# Nanobody substitutions against an archaeal eL8/eL30/eS12/Gadd45 domain protein

The target was the ribosomal protein eL8/eL30/eS12/Gadd45 domain-containing protein from Archaea.

Target sequence: MAKKKDVGEELKVLRQKVQDGKAIVGKERVLKQLKSGTLSKVFLSSNCPEKVKEDIQYYAQLAKIPVIELEQNNVELGLFCKKNYFISVVGSIGE

Starting nanobody, numbered sequentially along the chain shown: QVQLQESGGGLVQAGGSLRLSCAVSGSIYGSSIFDWYRQAPGKQRELVASLFFGEITDYADSVKGRFTITRDNAKNTVYLQMNSLKPEDTAVYYCHASGMTSGSEPRLLEYWGQGTQVTVSS

Computed backbone of the complex, before any changes:
Amino acid sequence: MAKKKDVGEELKVLRQKVQDGKAIVGKERVLKQLKSGTLSKVFLSSNCPEKVKEDIQYYAQLAKIPVIELEQNNVELGLFCKKNYFISVVGSIGE
Amino acid sequence: QVQLQESGGGLVQAGGSLRLSCAVSGSIYGSSIFDWYRQAPGKQRELVASLFFGEITDYADSVKGRFTITRDNAKNTVYLQMNSLKPEDTAVYYCHASGMTSGSEPRLLEYWGQGTQVTVSS
Repeated sequence: MAKKKDVGEELKVLRQKVQDGKAIVGKERVLKQLKSGTLSKVFLSSNCPEKVKEDIQYYAQLAKIPVIELEQNNVELGLFCKKNYFISVVGSIGE
Repeated sequence: QVQLQESGGGLVQAGGSLRLSCAVSGSIYGSSIFDWYRQAPGKQRELVASLFFGEITDYADSVKGRFTITRDNAKNTVYLQMNSLKPEDTAVYYCHASGMTSGSEPRLLEYWGQGTQVTVSS
């Protein structure tokens, strides 16, 4: 896990990606994008189900995409992404 | 039933300081995100400062090092301290809050204040 300060900086970048429409939300969409190679980073909620986390980490490793585990739960991540539902997985597009 | 009321705007000379207040009536949950936006005449509204997850702050490049967002939980108030003000900071400043409802089904809610005018003369 990255240090708390480093994760804070990653969250600032992710917030800009959300505002720019460059955030992909949800396990299925993120897995699809990991296979296509368009993601730069993946973020997991603190309460992401273990099976989902394992699947994401496996494909992210193959794609050489960093996976960042957040202290925020899926409700907080949903709010952060401006959605009215739970979000356990978010991917950011490009740099 | 959440309402946001800005105050603290006014006329100030360049180089001066102002502190804007955003009084929050009603209950916004602890996972709330607070923002300050501004809109100058003829321009699009722009994000100036954000406070999220209780402790993380972020700022537009144009105000970094000059503006500070804070929250006083006891007074249920969010502040924007503006130092070293420039004429280009002249705008109507809006407080914005977003949060999730309590209960069994989360729902995103967003609230806007009515704005407070800041005018910086040269």

Every structure and every effect described here was computed by a model, and none has been tested at the bench.

## F52I, T57I and M100L

The first mutant carried F52I and T57I in the second binding loop (CDR2) and M100L in the third (CDR3). It was predicted to bind less well than the baseline, which was the starting design, by a plain margin. In the baseline, binder Phe52 lay against target Leu11, Lys12, Arg15 and Phe80; Ile52 kept only Phe80. Position 57 held its backbone hydrogen bond to target Lys12 after the change. Leu100 kept Met100's contacts with target Val75, Gly78 and Leu79 and added Asn84 and Phe86. The lost aromatic surface at position 52 may account for the drop, but the three substitutions were not separated. The starting design remained the baseline.

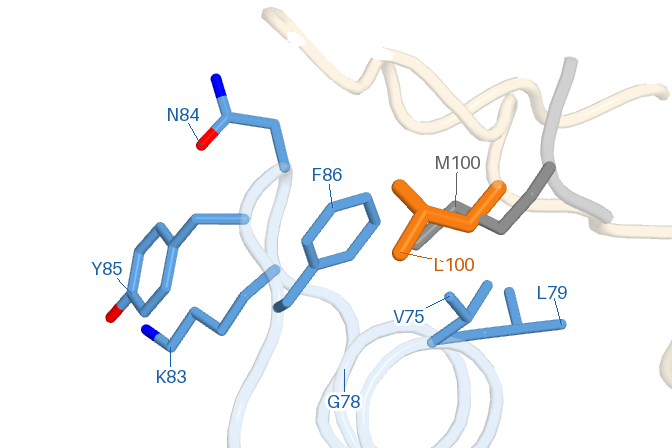
Close-up of M100L, with the old side chain in gray, the new one in orange and target residues including Val75, Leu79, Asn84 and Phe86 in blue. These views use one predicted model apiece and draw its polar contacts as dashes; the text counts only contacts that most of the models share.

## S32A, M100L and G103S

This mutant combined S32A in CDR1 with M100L and G103S in CDR3. Computed binding went up plainly, and all three substitutions were carried into the new baseline. Leu100 again touched target Val75, Gly78, Leu79, Asn84 and Phe86, a wider set than Met100 had reached. Ala32, like Ser32 before it, only brushed target Leu79, and Ser103 made a marginal contact with Phe86 where Gly103 had no lasting one. The salt bridge between binder Glu55 and target Lys4 was lost, so the gain did not depend on that charge pair. The broader nonpolar contact of Leu100 is a plausible contributor, though the other two substitutions came with it.

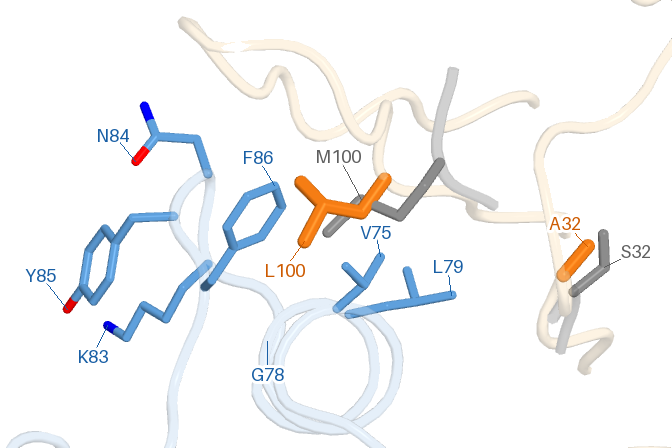
Close-up of M100L and S32A, with target residues including Val75, Leu79, Asn84 and Phe86.

## L100I, P106S and R107P

Three neighbors in CDR3 changed together: L100I, P106S and R107P. The mutant was far less likely to bind than the baseline, by the model. Ile100 held on to target Val75 and Leu79 but lost Gly78, Asn84 and Phe86. Pro106 had rested on Asn84, Tyr85 and Phe86, whereas Ser106 did no more than graze Asn84. Pro107 did reach Phe86, which Arg107 had not. Swapping nonpolar proline for small, polar serine probably weakened the grip on this end of the target, but the trial cannot apportion the loss. The baseline was unchanged.

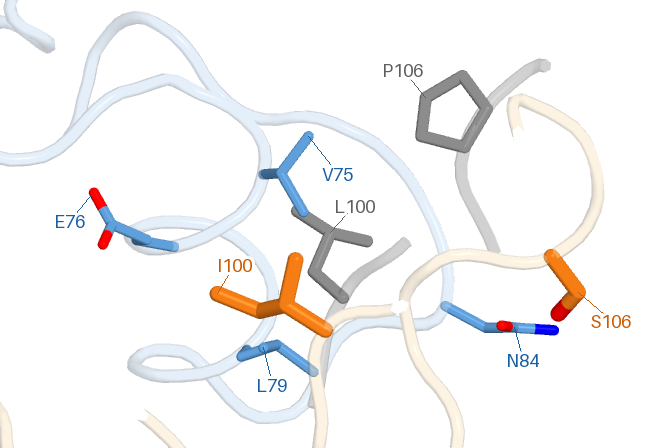
Close-up of L100I and P106S, with the old binder laid onto the new pose, near target Val75, Glu76, Leu79 and Asn84.

## H96D

H96D was a single substitution at the base of CDR3. It was computed to be strongly unfavorable. His96 had no lasting contact with the target, while Asp96 formed a salt bridge with target Lys82. Around it, binder Glu110 also paired with Lys82, Ser98 gained a hydrogen bond to the same lysine, and Leu108 came to rest on Leu79. The cost appeared at Leu100, which let go of target Gly78, Asn84 and Phe86. The likely reading is that new charge pairing did not make up for the disturbed nonpolar contact. His96 stayed in the baseline.

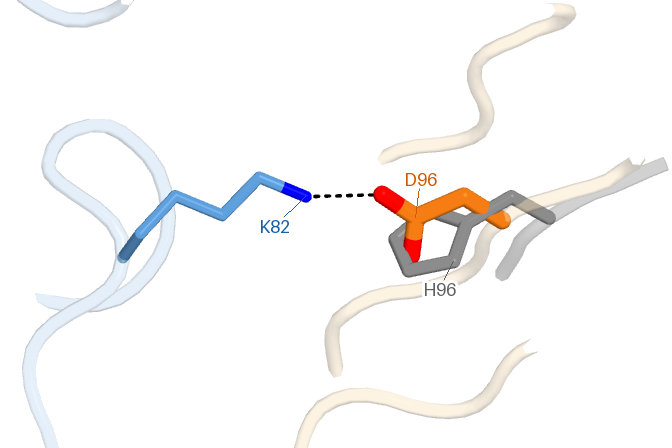
Close-up of H96D, with target Lys82.

## I33M, F52Y and F53P

This mutant joined I33M in CDR1 to F52Y and F53P in CDR2. It was predicted to weaken binding severely. In the baseline, Ile33 sat on target Leu79, Phe52 covered Leu11, Arg15 and Phe80, and Phe53 covered Leu11, Gln72, Glu76 and Phe80. The model gave no trustworthy placement for the mutant, so its new contacts cannot be read. Proline at 53 removes an aromatic ring from the middle of this surface, which may have mattered, but three contact residues changed at once and none can be singled out. The baseline was kept.

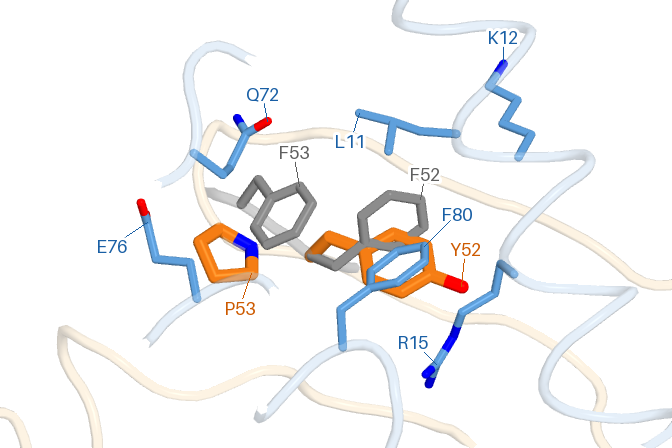
Close-up of F52Y and F53P, with the variant laid onto the earlier design's pose, near target Leu11, Arg15, Glu76 and Phe80.

## T57S and L108Q

T57S in CDR2 was paired with L108Q late in CDR3. Computed binding went down by a large margin. Thr57 had made only slight contact with target Lys12. Leu108 had a larger role, lying along Lys82 and Asn84. The predicted arrangement of the mutant was too uncertain to show what Ser57 or Gln108 did instead. Replacing a nonpolar side chain with a polar amide at 108 may have cost contact with the carbon chain of Lys82, although T57S could have contributed. Neither substitution was carried forward.

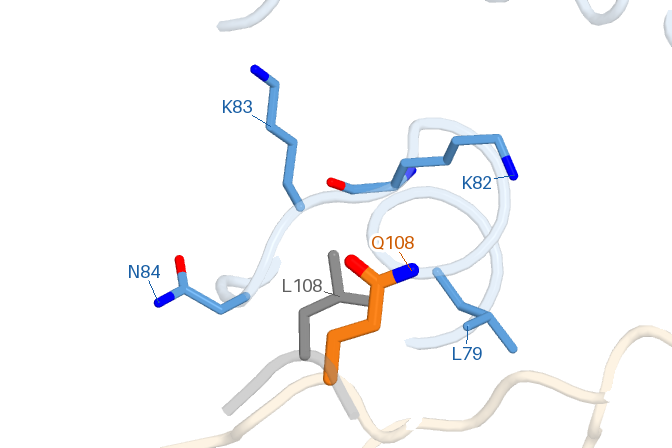
Close-up of L108Q, with target Leu79, Lys82, Lys83 and Asn84.

## F52L, D58G and R107Y

F52L and D58G altered CDR2, and R107Y altered CDR3. By the model, this mutant was much less likely to bind than the baseline. Phe52 had covered target Leu11, Arg15 and Phe80; Asp58 had lain beside Lys12; Arg107 had grazed Asn84. No reliable pose emerged with the new residues in place. D58G removed an acidic side chain next to a basic target residue, a change that could plausibly hurt, but the loss belongs to the three substitutions together. The baseline stood.

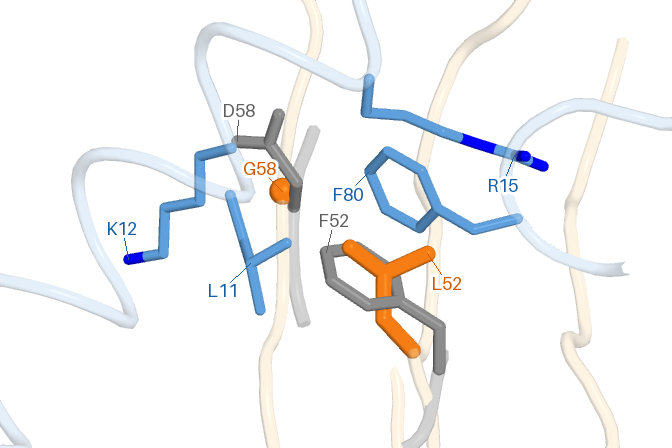
Close-up of F52L and D58G, with target Leu11, Lys12, Arg15 and Phe80.

## S31D, F52W and D58S

Here S31D in CDR1 was combined with F52W and D58S in CDR2. The combination was computed to be highly unfavorable. Trp52 kept target Leu11, Arg15 and Phe80 and added Lys12, so contact at that position was not lost. Asp31, however, placed a negative charge close to target Glu76, where Ser31 had only skimmed Leu79. Ser58 had no stable contact, whereas Asp58 had sat against Lys12. Repulsion between Asp31 and Glu76 is a reasonable suspect, though not an isolated one. The mutant was set aside.

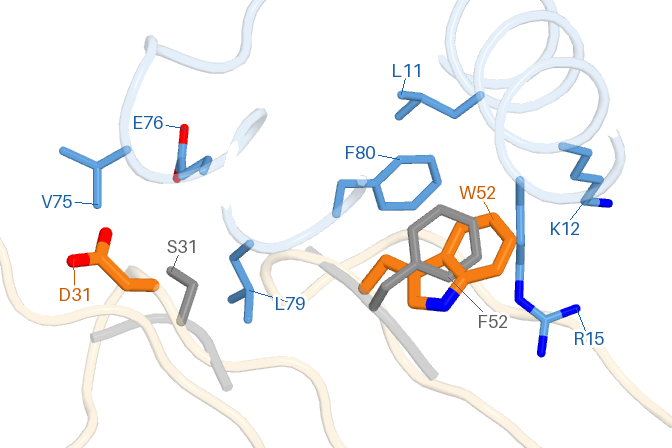
Close-up of F52W and S31D, with target residues including Leu11, Lys12, Arg15, Glu76 and Phe80.

## F53Q

F53Q changed a single CDR2 residue. It was predicted to weaken binding by a wide margin. Phe53 had been in contact with target Leu11, Gln72, Glu76 and Phe80, bridging nonpolar and polar parts of the helical surface. With Gln53, the model no longer found a dependable pose. Glutamine is polar and has no aromatic ring, so it probably could not replace phenylalanine's contact with Leu11 and Phe80. Because nothing else changed, this drop can be assigned to position 53. Phe53 was retained.

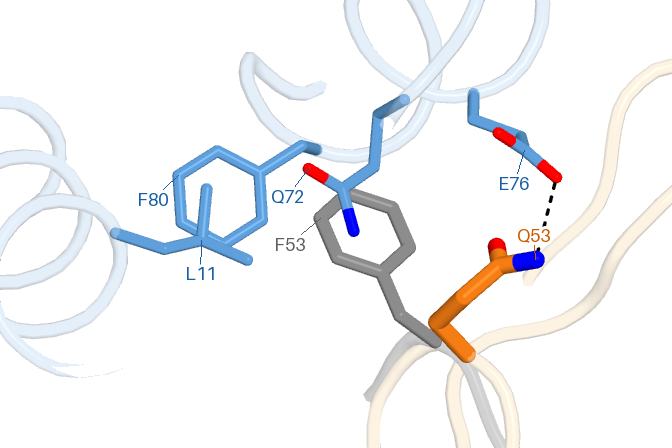
Close-up of F53Q, with target Leu11, Gln72, Glu76 and Phe80.

## G99L, L100D and P106Y

This mutant changed three CDR3 positions: G99L, L100D and P106Y. Its computed binding fell far below the baseline's. Gly99 had only touched the edge of target Leu79. Leu100 had been buried among Val75, Gly78, Leu79, Asn84 and Phe86, and Pro106 had leaned on Asn84, Tyr85 and Phe86. The mutant's placement was not clear enough to describe new contacts. A charged aspartate is a poor match for the nonpolar residues that surrounded Leu100, which is the simplest inference, but the two other changes leave it unproven. The baseline did not move.

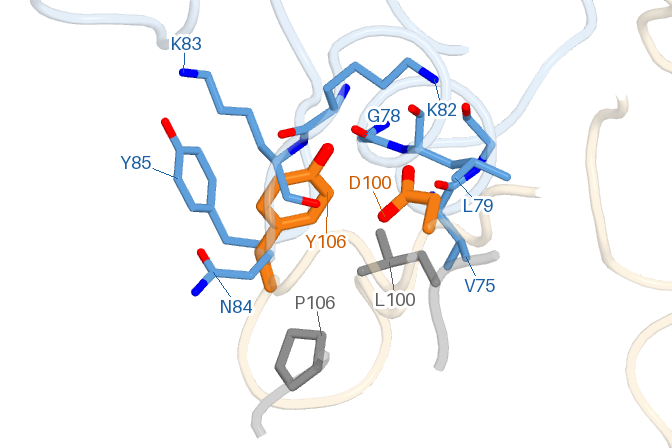
Close-up of L100D and P106Y, with the variant laid onto the earlier design's pose, near target residues including Val75, Leu79, Asn84 and Tyr85.

## L100V

L100V was tried alone. It was computed to be unfavorable, by a plain rather than a large margin. Leu100 had reached target Val75, Gly78, Leu79, Asn84 and Phe86; Val100 kept only Leu79. Both side chains are nonpolar, so the difference is probably one of size: the shorter valine covered less of the target. As a lone substitution, it ties the loss to position 100. Leu100 stayed.

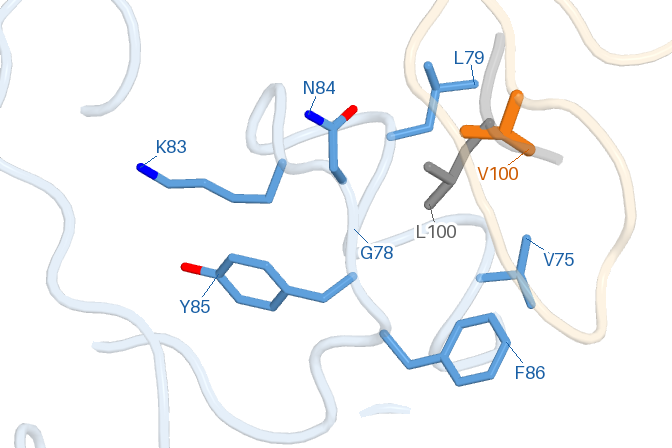
Close-up of L100V, with target residues including Val75, Gly78, Leu79, Asn84 and Phe86.

## H96W

H96W put a large aromatic residue at the base of CDR3. The mutant was far less likely to bind, by the model. His96 had made no steady contact with the target, so no direct interaction was given up. The pose with Trp96 was not reliable, and the contacts therefore do not explain the result. Tryptophan is much bulkier than histidine and may have disturbed the surrounding loop, but that is only an inference. His96 remained in the baseline.

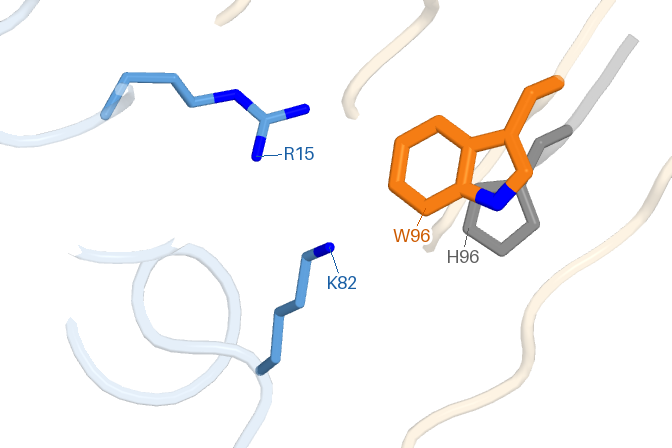
Close-up of H96W, with target Arg15 and Lys82.

## I33Y and P106T

I33Y in CDR1 and P106T in CDR3 were tested together. The pair was predicted to weaken binding greatly. Ile33 had rested on target Leu79, and Pro106 on Asn84, Tyr85 and Phe86. The model could not place the mutant with confidence, leaving the roles of Tyr33 and Thr106 unknown. Tyrosine is larger and more polar than isoleucine and may have suited the contact with Leu79 poorly. P106T could equally have driven the loss. Both positions kept their baseline residues.

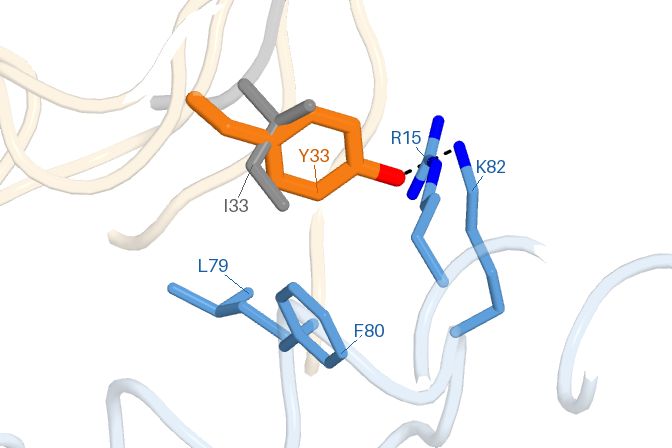
Close-up of I33Y, with target Arg15, Leu79, Phe80 and Lys82.

## T57S and L100V

This mutant put T57S in CDR2 together with L100V in CDR3. Computed binding dropped sharply, further than with L100V alone. Val100 again kept only target Leu79 out of Leu100's former neighbors. Ser57 formed a backbone hydrogen bond to Lys12, where Thr57 had made slight contact, and binder Ile33 gained contact with Arg15. Set beside the lone L100V, the result suggests that T57S added a penalty of its own, at least with valine at 100. The contacts do not show why. The baseline was left as it was.

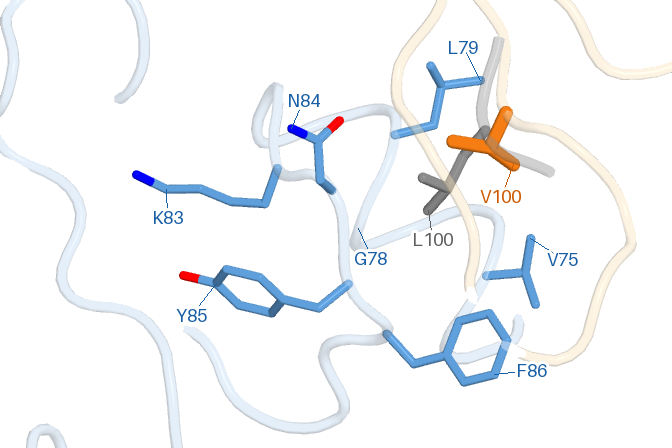
Close-up of L100V in the mutant that also carried T57S, with target residues including Val75, Leu79, Asn84 and Phe86.

## P106Q

P106Q was a lone substitution in CDR3. It was computed to be very unfavorable. Pro106 had lain against target Asn84, Tyr85 and Phe86. Once glutamine took its place, the predicted pose became unreliable, so no replacement contacts can be named. Proline is compact and nonpolar, while glutamine is longer and polar, a likely mismatch beside the two aromatic target residues. With no other change present, the loss can be assigned to position 106. Pro106 was kept.

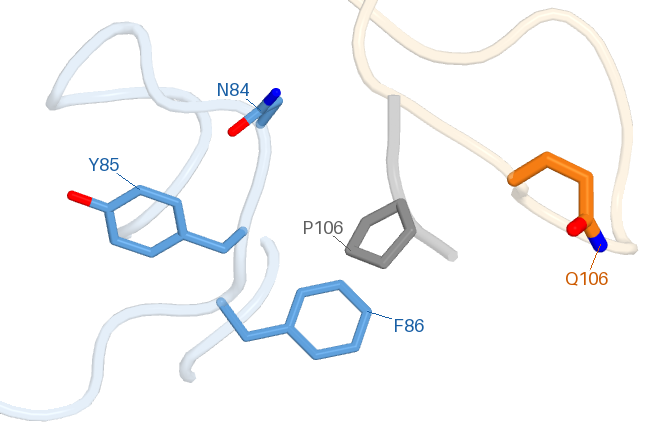
Close-up of P106Q, with the variant laid onto the earlier design's pose, near target Asn84, Tyr85 and Phe86.

## F53L and L100W

F53L in CDR2 was combined with L100W in CDR3. By the model, the mutant was much less likely to bind. Phe53 had met target Leu11, Gln72, Glu76 and Phe80, while Leu100 had filled the area around Val75, Gly78, Leu79, Asn84 and Phe86. Neither new side chain could be placed dependably. Both substitutions stayed nonpolar, so loss of greasy character does not explain the result; a change in size at either position might. The pair was not split, and neither substitution was adopted.

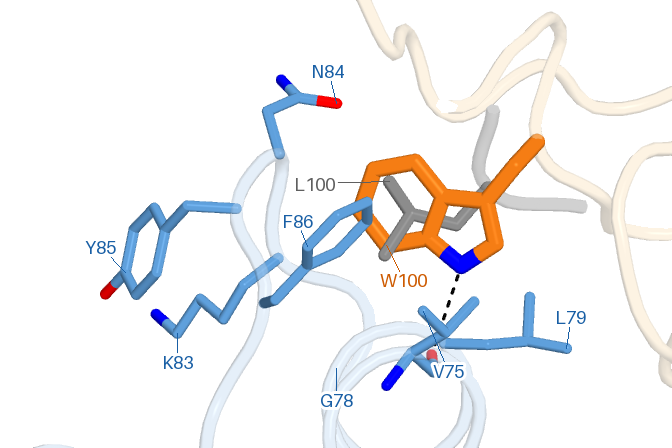
Close-up of L100W, with target residues including Val75, Gly78, Leu79, Asn84 and Phe86.

## D35G and F53M

D35G in CDR1 was joined to F53M in CDR2. The mutant was predicted to bind far less well than the baseline. Asp35 had formed a salt bridge with target Arg15, and glycine has no side chain with which to make one. Phe53 had touched Leu11, Gln72, Glu76 and Phe80, but the mutant's pose was too doubtful to tell what Met53 reached. Losing the charge pair with Arg15 is a likely part of the penalty, with F53M a possible partner in it. Asp35 and Phe53 both stayed.

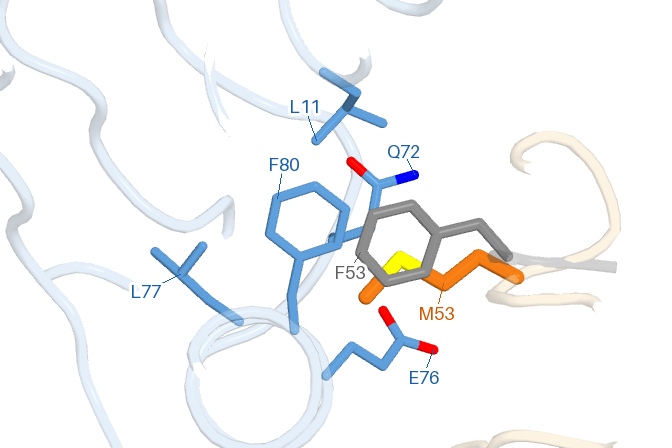
Close-up of F53M, with target Leu11, Gln72, Glu76, Leu77 and Phe80.

## S102V

S102V replaced one CDR3 residue. It was predicted to strengthen binding plainly and was carried into the baseline. Ser102 had already been in contact with target Val75, and Val102 met the same residue. The partner did not change, but the chemistry did: a nonpolar side chain now faced a nonpolar one, which probably made the contact more favorable. No other substitution was present, so the gain belongs to position 102.

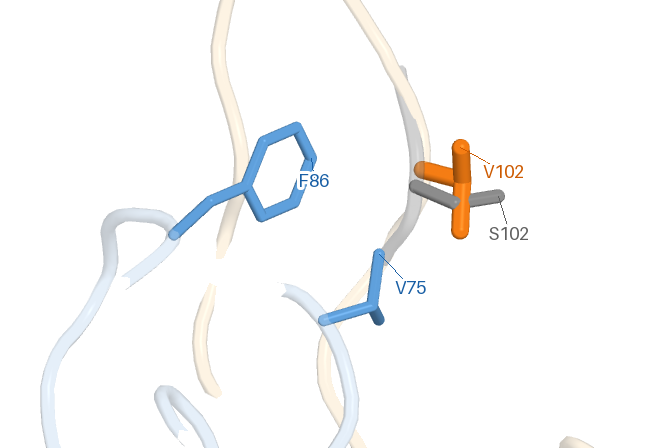
Close-up of S102V, with target Val75 and Phe86.

## Y29S and G99E

Y29S in CDR1 was paired with G99E in CDR3. Computed binding went up plainly, and both substitutions joined the baseline. The contacts offer little explanation. Neither Tyr29 nor Ser29 had a lasting contact with the target, and Glu99 touched Leu79 as lightly as Gly99 had. A hydrogen bond from binder Ser50 to target Arg15 even disappeared. The gain belongs to the pair, and its source remains open.

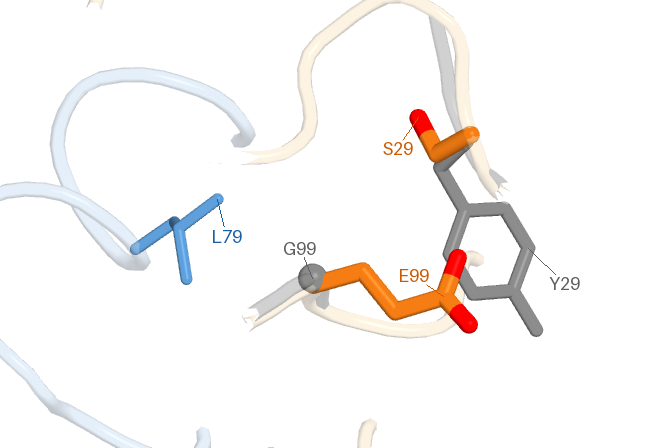
Close-up of G99E and Y29S, with target Leu79.

## The overall best design

The last baseline was the overall best. It carried Y29S, S32A, G99E, M100L, S102V and G103S, and was predicted to bind far better than the starting design, with a confidently modelled interface.

Final nanobody sequence: QVQLQESGGGLVQAGGSLRLSCAVSGSISGSAIFDWYRQAPGKQRELVASLFFGEITDYADSVKGRFTITRDNAKNTVYLQMNSLKPEDTAVYYCHASELTVSSEPRLLEYWGQGTQVTVSS

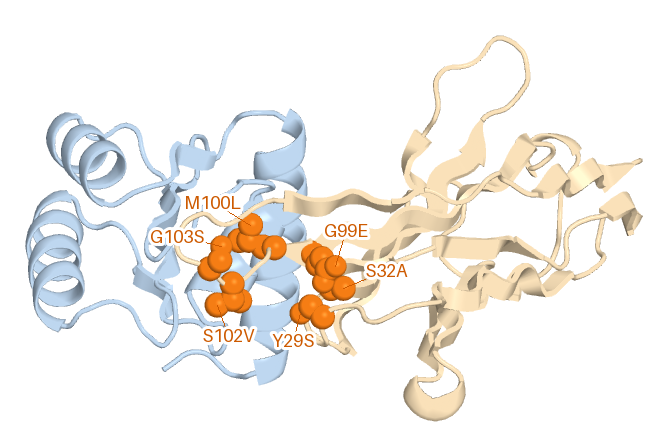
The whole final complex, with the target in pale blue, the binder in pale orange and the side chains that differ from the start shown as orange spheres.

## What this target wants from a binder

The predictions favor a mainly nonpolar interface, steadied by a few acidic residues facing the target's basic ones.

In CDR3, position 100 carried much of the contact with target Val75, Gly78, Leu79, Asn84 and Phe86. Leucine is favored there. Valine alone was worse, and mutants with isoleucine, aspartate or tryptophan also lost, though always with other changes. Position 102 favors nonpolar valine over serine against Val75. Position 106 favors proline beside Tyr85 and Phe86: glutamine alone was much worse, and serine, threonine and tyrosine appeared only in losing combinations. Leu108, near Lys82, is best kept, with some doubt because L108Q was tested only alongside T57S.

In CDR2, Phe53 is the clearest requirement. Glutamine alone was strongly unfavorable, and proline, leucine and methionine fared no better in combinations. Phe52 also looks worth keeping, although none of its replacements was tested alone. Thr57 is favored over serine, on less direct evidence.

For charge, the predictions favor keeping Asp35 opposite target Arg15 and Asp58 beside Lys12, though neither was isolated. An acidic residue at position 31, near target Glu76, is best avoided, with the same caution. Extra salt bridges are not a gain in themselves: H96D made them and still lost heavily. His96 is best left alone even though it has no steady contact with the target, since both replacements tried there were much worse.